Mutating a minibinder against a mayfly deoxynucleoside kinase domain

The starting design is a 79-residue helical minibinder, modelled against a deoxynucleoside kinase domain-containing protein from Baetidae. Its helix 3 runs through the middle of the site, meeting hydrophobic target side chains. Helix 2 lies along a highly charged stretch of the target, and helix 4 rests against a target helix bearing an aspartate and a tyrosine.

Target sequence: MLGTLLLLSIARRGHTTVSSSLKYEIRRQKHSLISDWKPYLIYNPKKMYKSRKSEVPRPYRVSVEGNIGSGKSTFLSYFERFSEVEIYLEPLDRWRDVQGYNVLDLLYSDLTKWNLTFQHMVQLSRVNIQTSTSSKTVQMFERSVQNNRYCFGEMAYKGGLLSDVEYTIFDKWYSWVSDNTDIGLDLIVYLRSNPEKVYQRLLQRSRKEELSVSLEYLQQVHEAHEKWLLHGIPAKAPAPVLVLDANSNLDAMYRQYELNQEVILGTRKKLSN

Starting binder sequence: MESLKERLRRLLREERERDGEDVSDEEDDRLIDSFLERVEEDGGISGDYIMAKAYDSKNGKQPRAAKLIRIYLRVMREE

Here is the predicted structure of the unmutated complex.
Amino acid sequence: MLGTLLLLSIARRGHTTVSSSLKYEIRRQKHSLISDWKPYLIYNPKKMYKSRKSEVPRPYRVSVEGNIGSGKSTFLSYFERFSEVEIYLEPLDRWRDVQGYNVLDLLYSDLTKWNLTFQHMVQLSRVNIQTSTSSKTVQMFERSVQNNRYCFGEMAYKGGLLSDVEYTIFDKWYSWVSDNTDIGLDLIVYLRSNPEKVYQRLLQRSRKEELSVSLEYLQQVHEAHEKWLLHGIPAKAPAPVLVLDANSNLDAMYRQYELNQEVILGTRKKLSN
Amino acid sequence: MESLKERLRRLLREERERDGEDVSDEEDDRLIDSFLERVEEDGGISGDYIMAKAYDSKNGKQPRAAKLIRIYLRVMREE
């Protein structure tokens, strides 16, 4: 790692003496130090992203997406140290207490009967968060309104928890929100994890198998994120996607955050030649 | 004043009795102890975990764990 960074630094300052063989070796060393799932950026330069609907300036908006156990909390904790960043956690408290109603309790009582109710409560709470104003220059969200529609809403529908008409109404409400509010994102950070590795990690943390999360659920969540963020199913990602390797150990994850910090904080002019 | 563990034990027993489940007090205590240890290690309970267990329960997997989580969510809302 250190030797590779030094060589790249020398090559940039030198400008004139880096041979093709040296560039190949630096690239090869860098590749061998990264896991099978290398970090990369998915971006379409022909402008298909809708990051802003208003002329009023707003902060650079980042959502962090990923499976249970992919490190979303670690990511947010790392970036909380920057004074220009405001962190927005998942609004669990808003789902437990809706004017005295516990929607999570209702959902547990009948996952099919209450699913649309829950999906719309999640959508409302996320819209309120994702349209919020801030005096800081960067807003970072633990998931997004778009994740609710394109990942967990899709999972619920495909799993038979939303009827065809319920899904249609859910989609129509999302479309209205997307058209009439500024839920735009400037970057999506995808903490990409192997569901089998996450399963084993979670299983080891549990003293009883019955407290663990099933591999089947982890695979479904993984597939939903892969389809949405990497394959544009059911819709293309609404912002560029920075894919990070969340199978890495903590030190390697911090290194990925450091290496991509300017893109994540929106301080690099990523569209310049 | 009733501790969190005592509340969870009482409420889980009430559900066991209502549902006619053949589960011992000792088995429920082991489940509660394991759950509370997990919560302490994680610094709370996440929305991801809550949703995962709701989905597993719908599929008939680990119904005692789902009942305990549901009870926990009620108790923590009251605080």

All structures and effects on binding described here come from computation, not experiment. Every mutation is in the binder, and each candidate is built on and compared with the current lead, initially the starting design.

1. Q: What happens with I50L/Q62E, in helix 3 and the loop after it? A: The ranking is essentially unchanged, so the starting design remains the lead. I50 touches target L92, L104 and Y108; leucine, branched differently, keeps only L92 and the backbone hydrogen bond to Y108. E62 gives up glutamine's hydrogen bond to the target E209 backbone and puts a negative charge beside target E210. These apparent losses do not explain the even result.

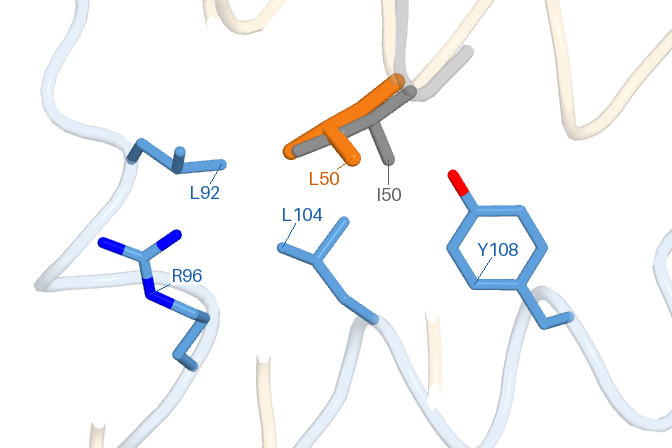
Binder I50L near target L92, L104 and Y108, with the old side chain gray, the new one orange and target residues blue. Only one of the repeated predictions is pictured each time, with dashes for its possible hydrogen bonds; the text goes by what most predictions agree on, which may be fewer bonds.

2. Q: How does R30E/K53R, in helices 2 and 3, fare? A: It is expected to be a stronger binder and becomes the current lead. R30 sits near a like charge, target K208, and glutamate turns that repulsion into a salt bridge. R53 keeps lysine's hydrogen bond to the target S212 backbone, drops the one to E210 and lies against Y108. The charge reversal is an appealing explanation, though the two mutations arrive together.

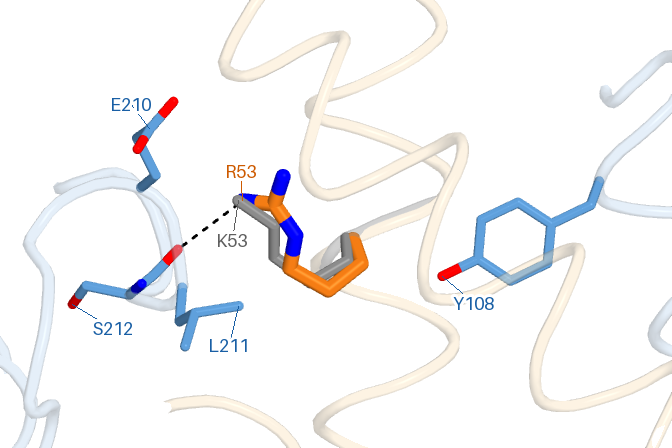
Binder K53R beside target Y108, E210, L211 and S212.

3. Q: What about R53V/A54S, at neighboring positions in helix 3? A: It ranks far lower and is discarded. Valine's short side chain cannot donate arginine's hydrogen bond to the target S212 backbone, and it only grazes Y108. S54 gains contact with target Y108 but brings a hydroxyl into hydrophobic surroundings. Either change could be costly.

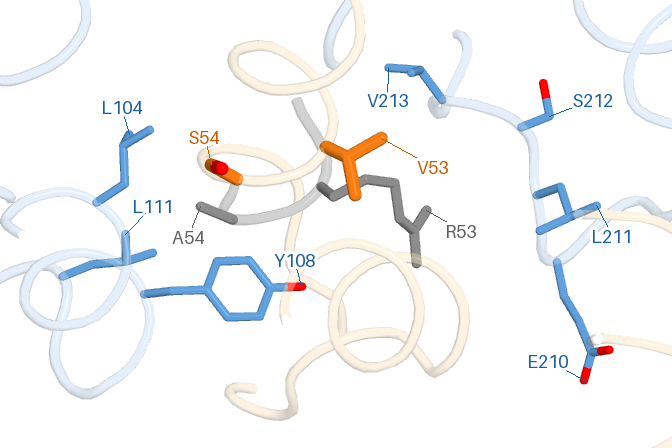
Binder R53V/A54S near target Y108, L111, S212 and V213.

4. Q: What follows from R38K/R53K, in helices 2 and 3? A: The candidate ranks level with the current lead, which stays. K38 loses arginine's hydrogen bonds to target S206 and the L211 backbone. K53 still lies against target Y108 and bonds to the backbone of both E210 and S212. A long, positive hydrogen-bond donor of either kind seems to suit position 53.

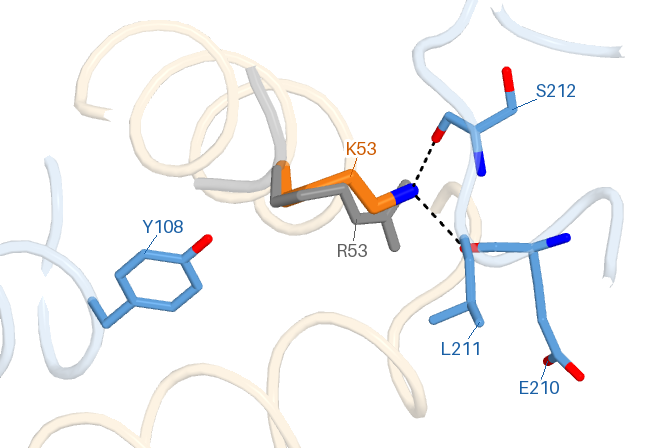
Binder R53K with target Y108, E210, L211 and S212.

5. Q: Where does A52S/Y55F, both in helix 3, land? A: It underperforms badly in silico and is dropped. S52 keeps alanine's neighbors, target V213 and Y217, but offers them a polar group. F55, lacking tyrosine's hydroxyl, retains target L161 and Y217 while trading L111 and M155 for F118. Burying serine and shifting the ring are both plausible penalties.

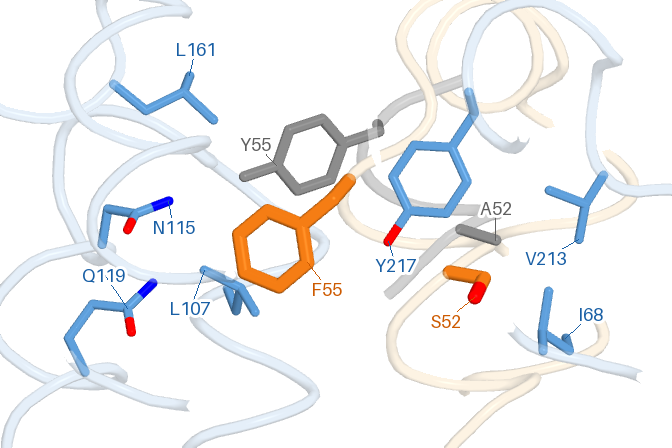
Binder A52S/Y55F amid target residues including L161, V213 and Y217.

6. Q: How do the charges introduced by L31R/A66E, in helices 2 and 4, play out? A: The pair is computed to be unfavorable and is not kept. L31 rests on target K208, E210 and L211. Arginine retains only E210, forming a salt bridge while binder R64 loses its own to that residue. E66 presses a carboxylate against target Y108, which alanine merely brushes. The swap of bridges may do little to offset the lost hydrophobic contact.

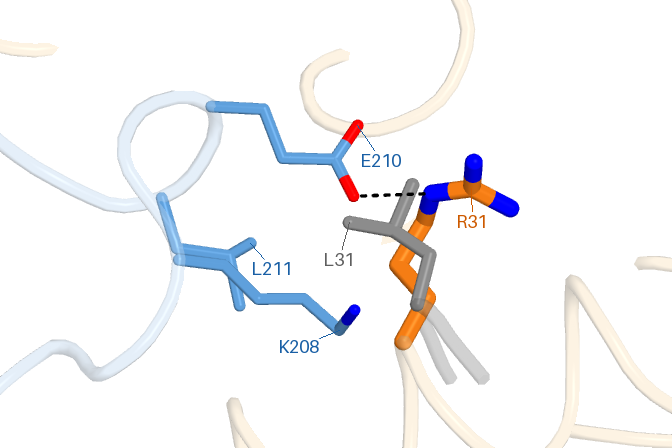
Binder L31R next to target K208, E210 and L211.

7. Q: What does R38K/Q62N do in helix 2 and the loop after helix 3? A: It makes no appreciable difference to the ranking, and the current lead stands. K38 again lacks arginine's hydrogen bonds to target S206 and L211, suggesting they are dispensable. Asparagine, one carbon shorter than glutamine, maintains the contact with target E210.

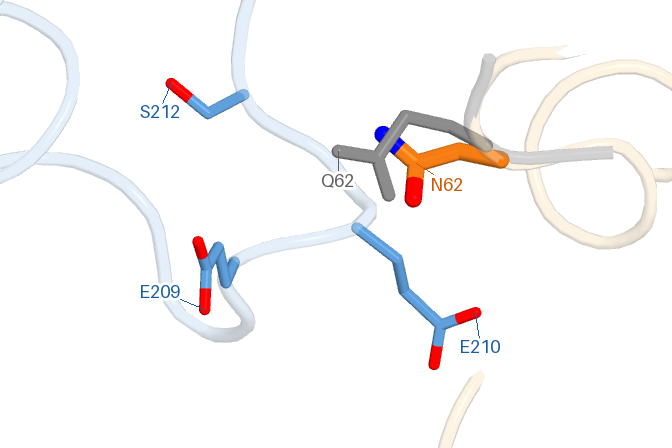
Binder Q62N near target E209, E210 and S212.

8. Q: And R38M/D56N, in helices 2 and 3? A: This is expected to be a much weaker binder, and it is set aside. M38 has no lasting contact with the target. D56 hydrogen-bonds to the side chain and backbone of target S214, whereas neutral asparagine loses both bonds and only skims S212. Binder K61 also loses its salt bridge to target E216. Since lysine at 38 is tolerated with little contact, D56N is the likelier cause, although R38M also removes a charge.

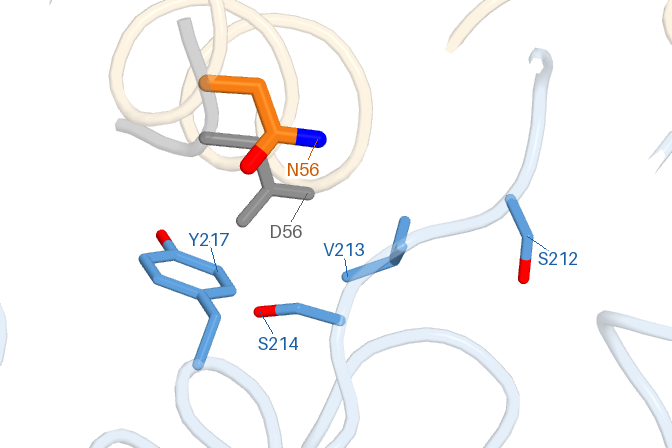
Binder D56N beside target S212, V213, S214 and Y217.

9. Q: What comes of Q62N/I69V, in the loop and helix 4? A: It outperforms the current lead in silico and replaces it. N62 now adds a hydrogen bond to the target E210 backbone, while the smaller V69 eases away from target Y108. Elsewhere, binder I50 regains its backbone bond to target Y108, and binder R74 its salt bridge to target D105. Q62N brings no gain in candidate 7, so the benefit may depend on its partner, perhaps through a slight resettling of the helices.

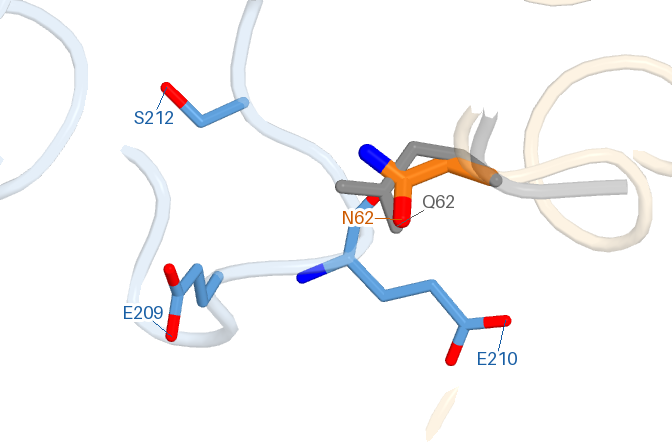
Binder Q62N alongside target E209, E210 and S212.

10. Q: How does S34A/K58Y, in helices 2 and 3, compare? A: It ranks higher and is carried forward as the current lead. A34 keeps serine's contact with target K208, and alanine generally favors a helix. Y58 touches target L111 and L161, as lysine does, and adds a hydrogen bond to T112. An aromatic ring plausibly suits those leucines better than a charged chain, though neither mutation is tested alone.

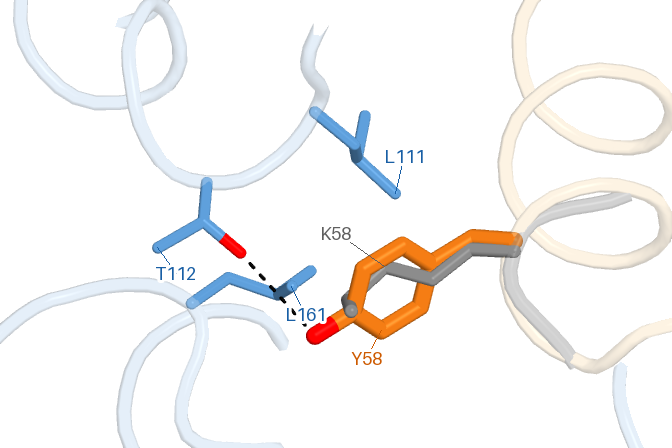
Binder K58Y with target L111, T112 and L161.

11. Q: What is the effect of M51L/R70K, in helices 3 and 4? A: It is computed to be unfavorable, leaving the current lead in place. Leucine exchanges methionine's contacts with target L107 and F118 for one with F152. K70 remains positive but loses arginine's salt bridge to target D105 and its contact with S109. This pair alone cannot tell us which matters.

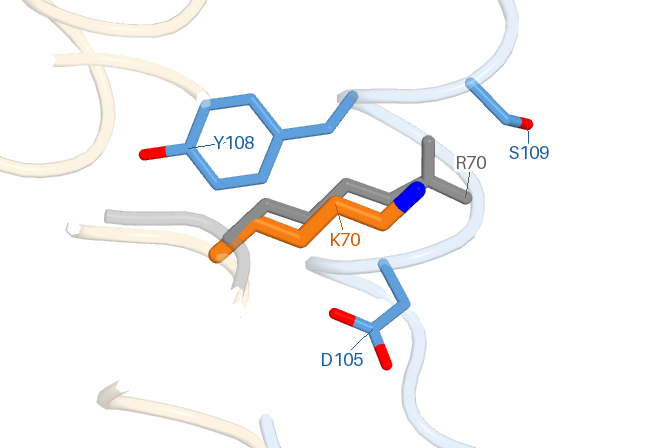
Binder R70K near target D105, Y108 and S109.

12. Q: What if the combination is M51L/R53K, both in helix 3? A: It ranks about equal and is not adopted. L51 again moves to target F152, and K53 preserves contact with target Y108 and the S212 backbone. That casts suspicion on R70K in candidate 11. Binder D56 also loses its bonds to target S214 here, so their loss alone cannot explain candidate 8.

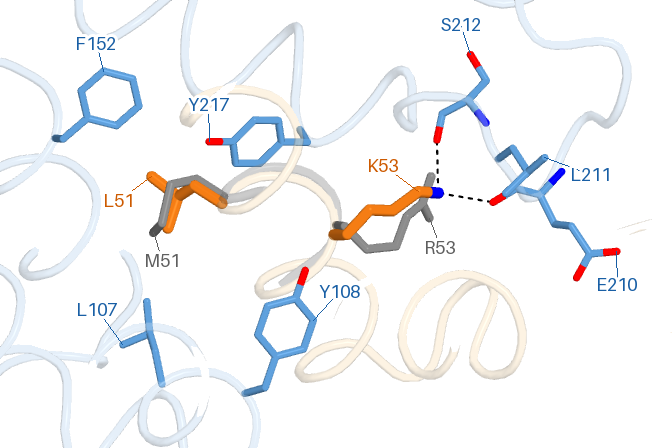
Binder M51L/R53K among target L107, Y108, F152, E210 and S212.

13. Q: How does G47L/R70K, in helices 3 and 4, perform? A: It is expected to be a weaker binder and is passed over. L47 replaces glycine's backbone hydrogen bond to target E90 with packing against E90 and W95. K70 touches only target Y108, again missing the D105 salt bridge. Arginine's longer reach and broad charged tip may be what this position needs.

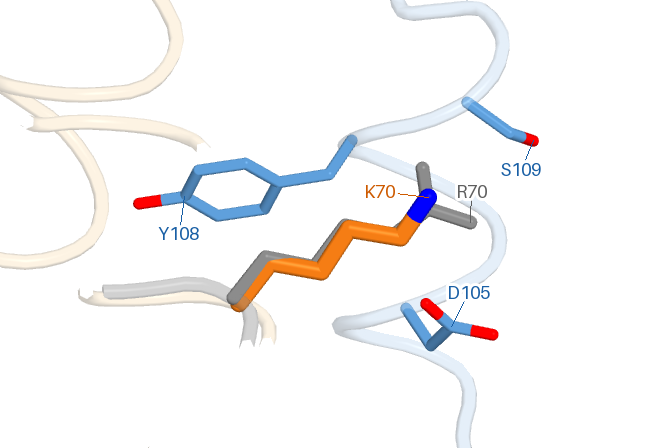
Binder R70K facing target D105, Y108 and S109.

14. Q: What results from Y55F/R74K, in helices 3 and 4? A: It underperforms in silico, so the current lead holds. K74 preserves arginine's packing and salt bridge with target D105. F55 keeps target Y217 and gains Q220, but leaves L111, M155 and L161. Together with candidate 5, this suggests that tyrosine's hydroxyl helps seat the ring.

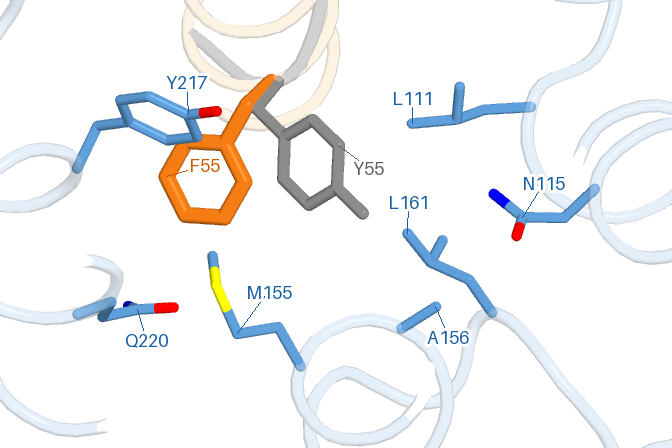
Binder Y55F near target L111, M155, L161, Y217 and Q220.

15. Q: What about G47L/M51L, one turn apart in helix 3? A: The ranking hardly moves, and the current lead is retained. L47 gives up the backbone bond to target E90 and contacts W95 and F118, while L51 keeps F118 but loses L107. The two leucines are tolerated together, strengthening the inference that R70K drives the decline in candidates 11 and 13.

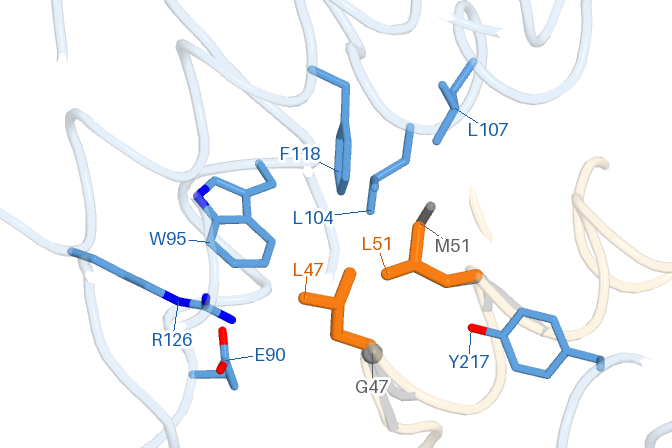
Binder G47L/M51L near target E90, W95, L107 and F118.

The best design overall is candidate 10, carrying R30E/S34A/K53R/K58Y/Q62N/I69V. It ranks far higher than the start, and its interface is predicted with confidence.

Final binder sequence: MESLKERLRRLLREERERDGEDVSDEEDDELIDAFLERVEEDGGISGDYIMARAYDSYNGKNPRAAKLVRIYLRVMREE

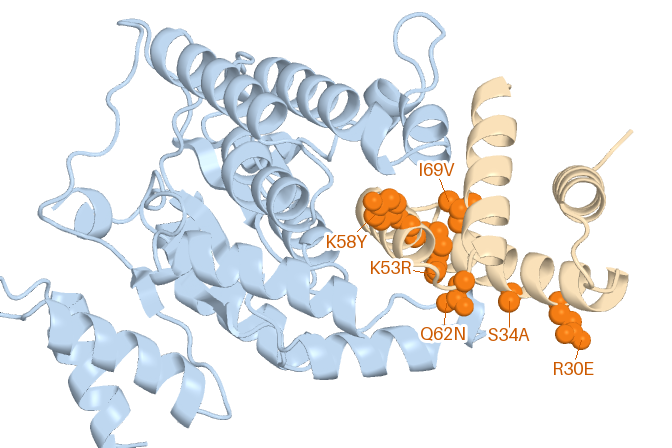
The final complex, with the target pale blue, the binder pale orange and side chains that differ from the start as orange spheres.

What does this target want? The predictions favor a largely hydrophobic face on binder helix 3: aliphatic side chains at 50 and 51, alanines at 52 and 54, and tyrosines at 55 and 58 against target L111 and L161. Position 53 suits arginine or lysine, reaching the target S212 backbone, and 56 suits aspartate near target S214. On the flanks, they favor binder E30 opposite target K208, L31 against target L211, N62 together with V69, and especially R70 paired with target D105.

The predictions argue against lysine at 70 and phenylalanine at 55. With less certainty, because these changes are tested only in pairs, they also discourage serine at 52 or 54, valine at 53, methionine at 38, asparagine at 56, arginine at 31 and glutamate at 66.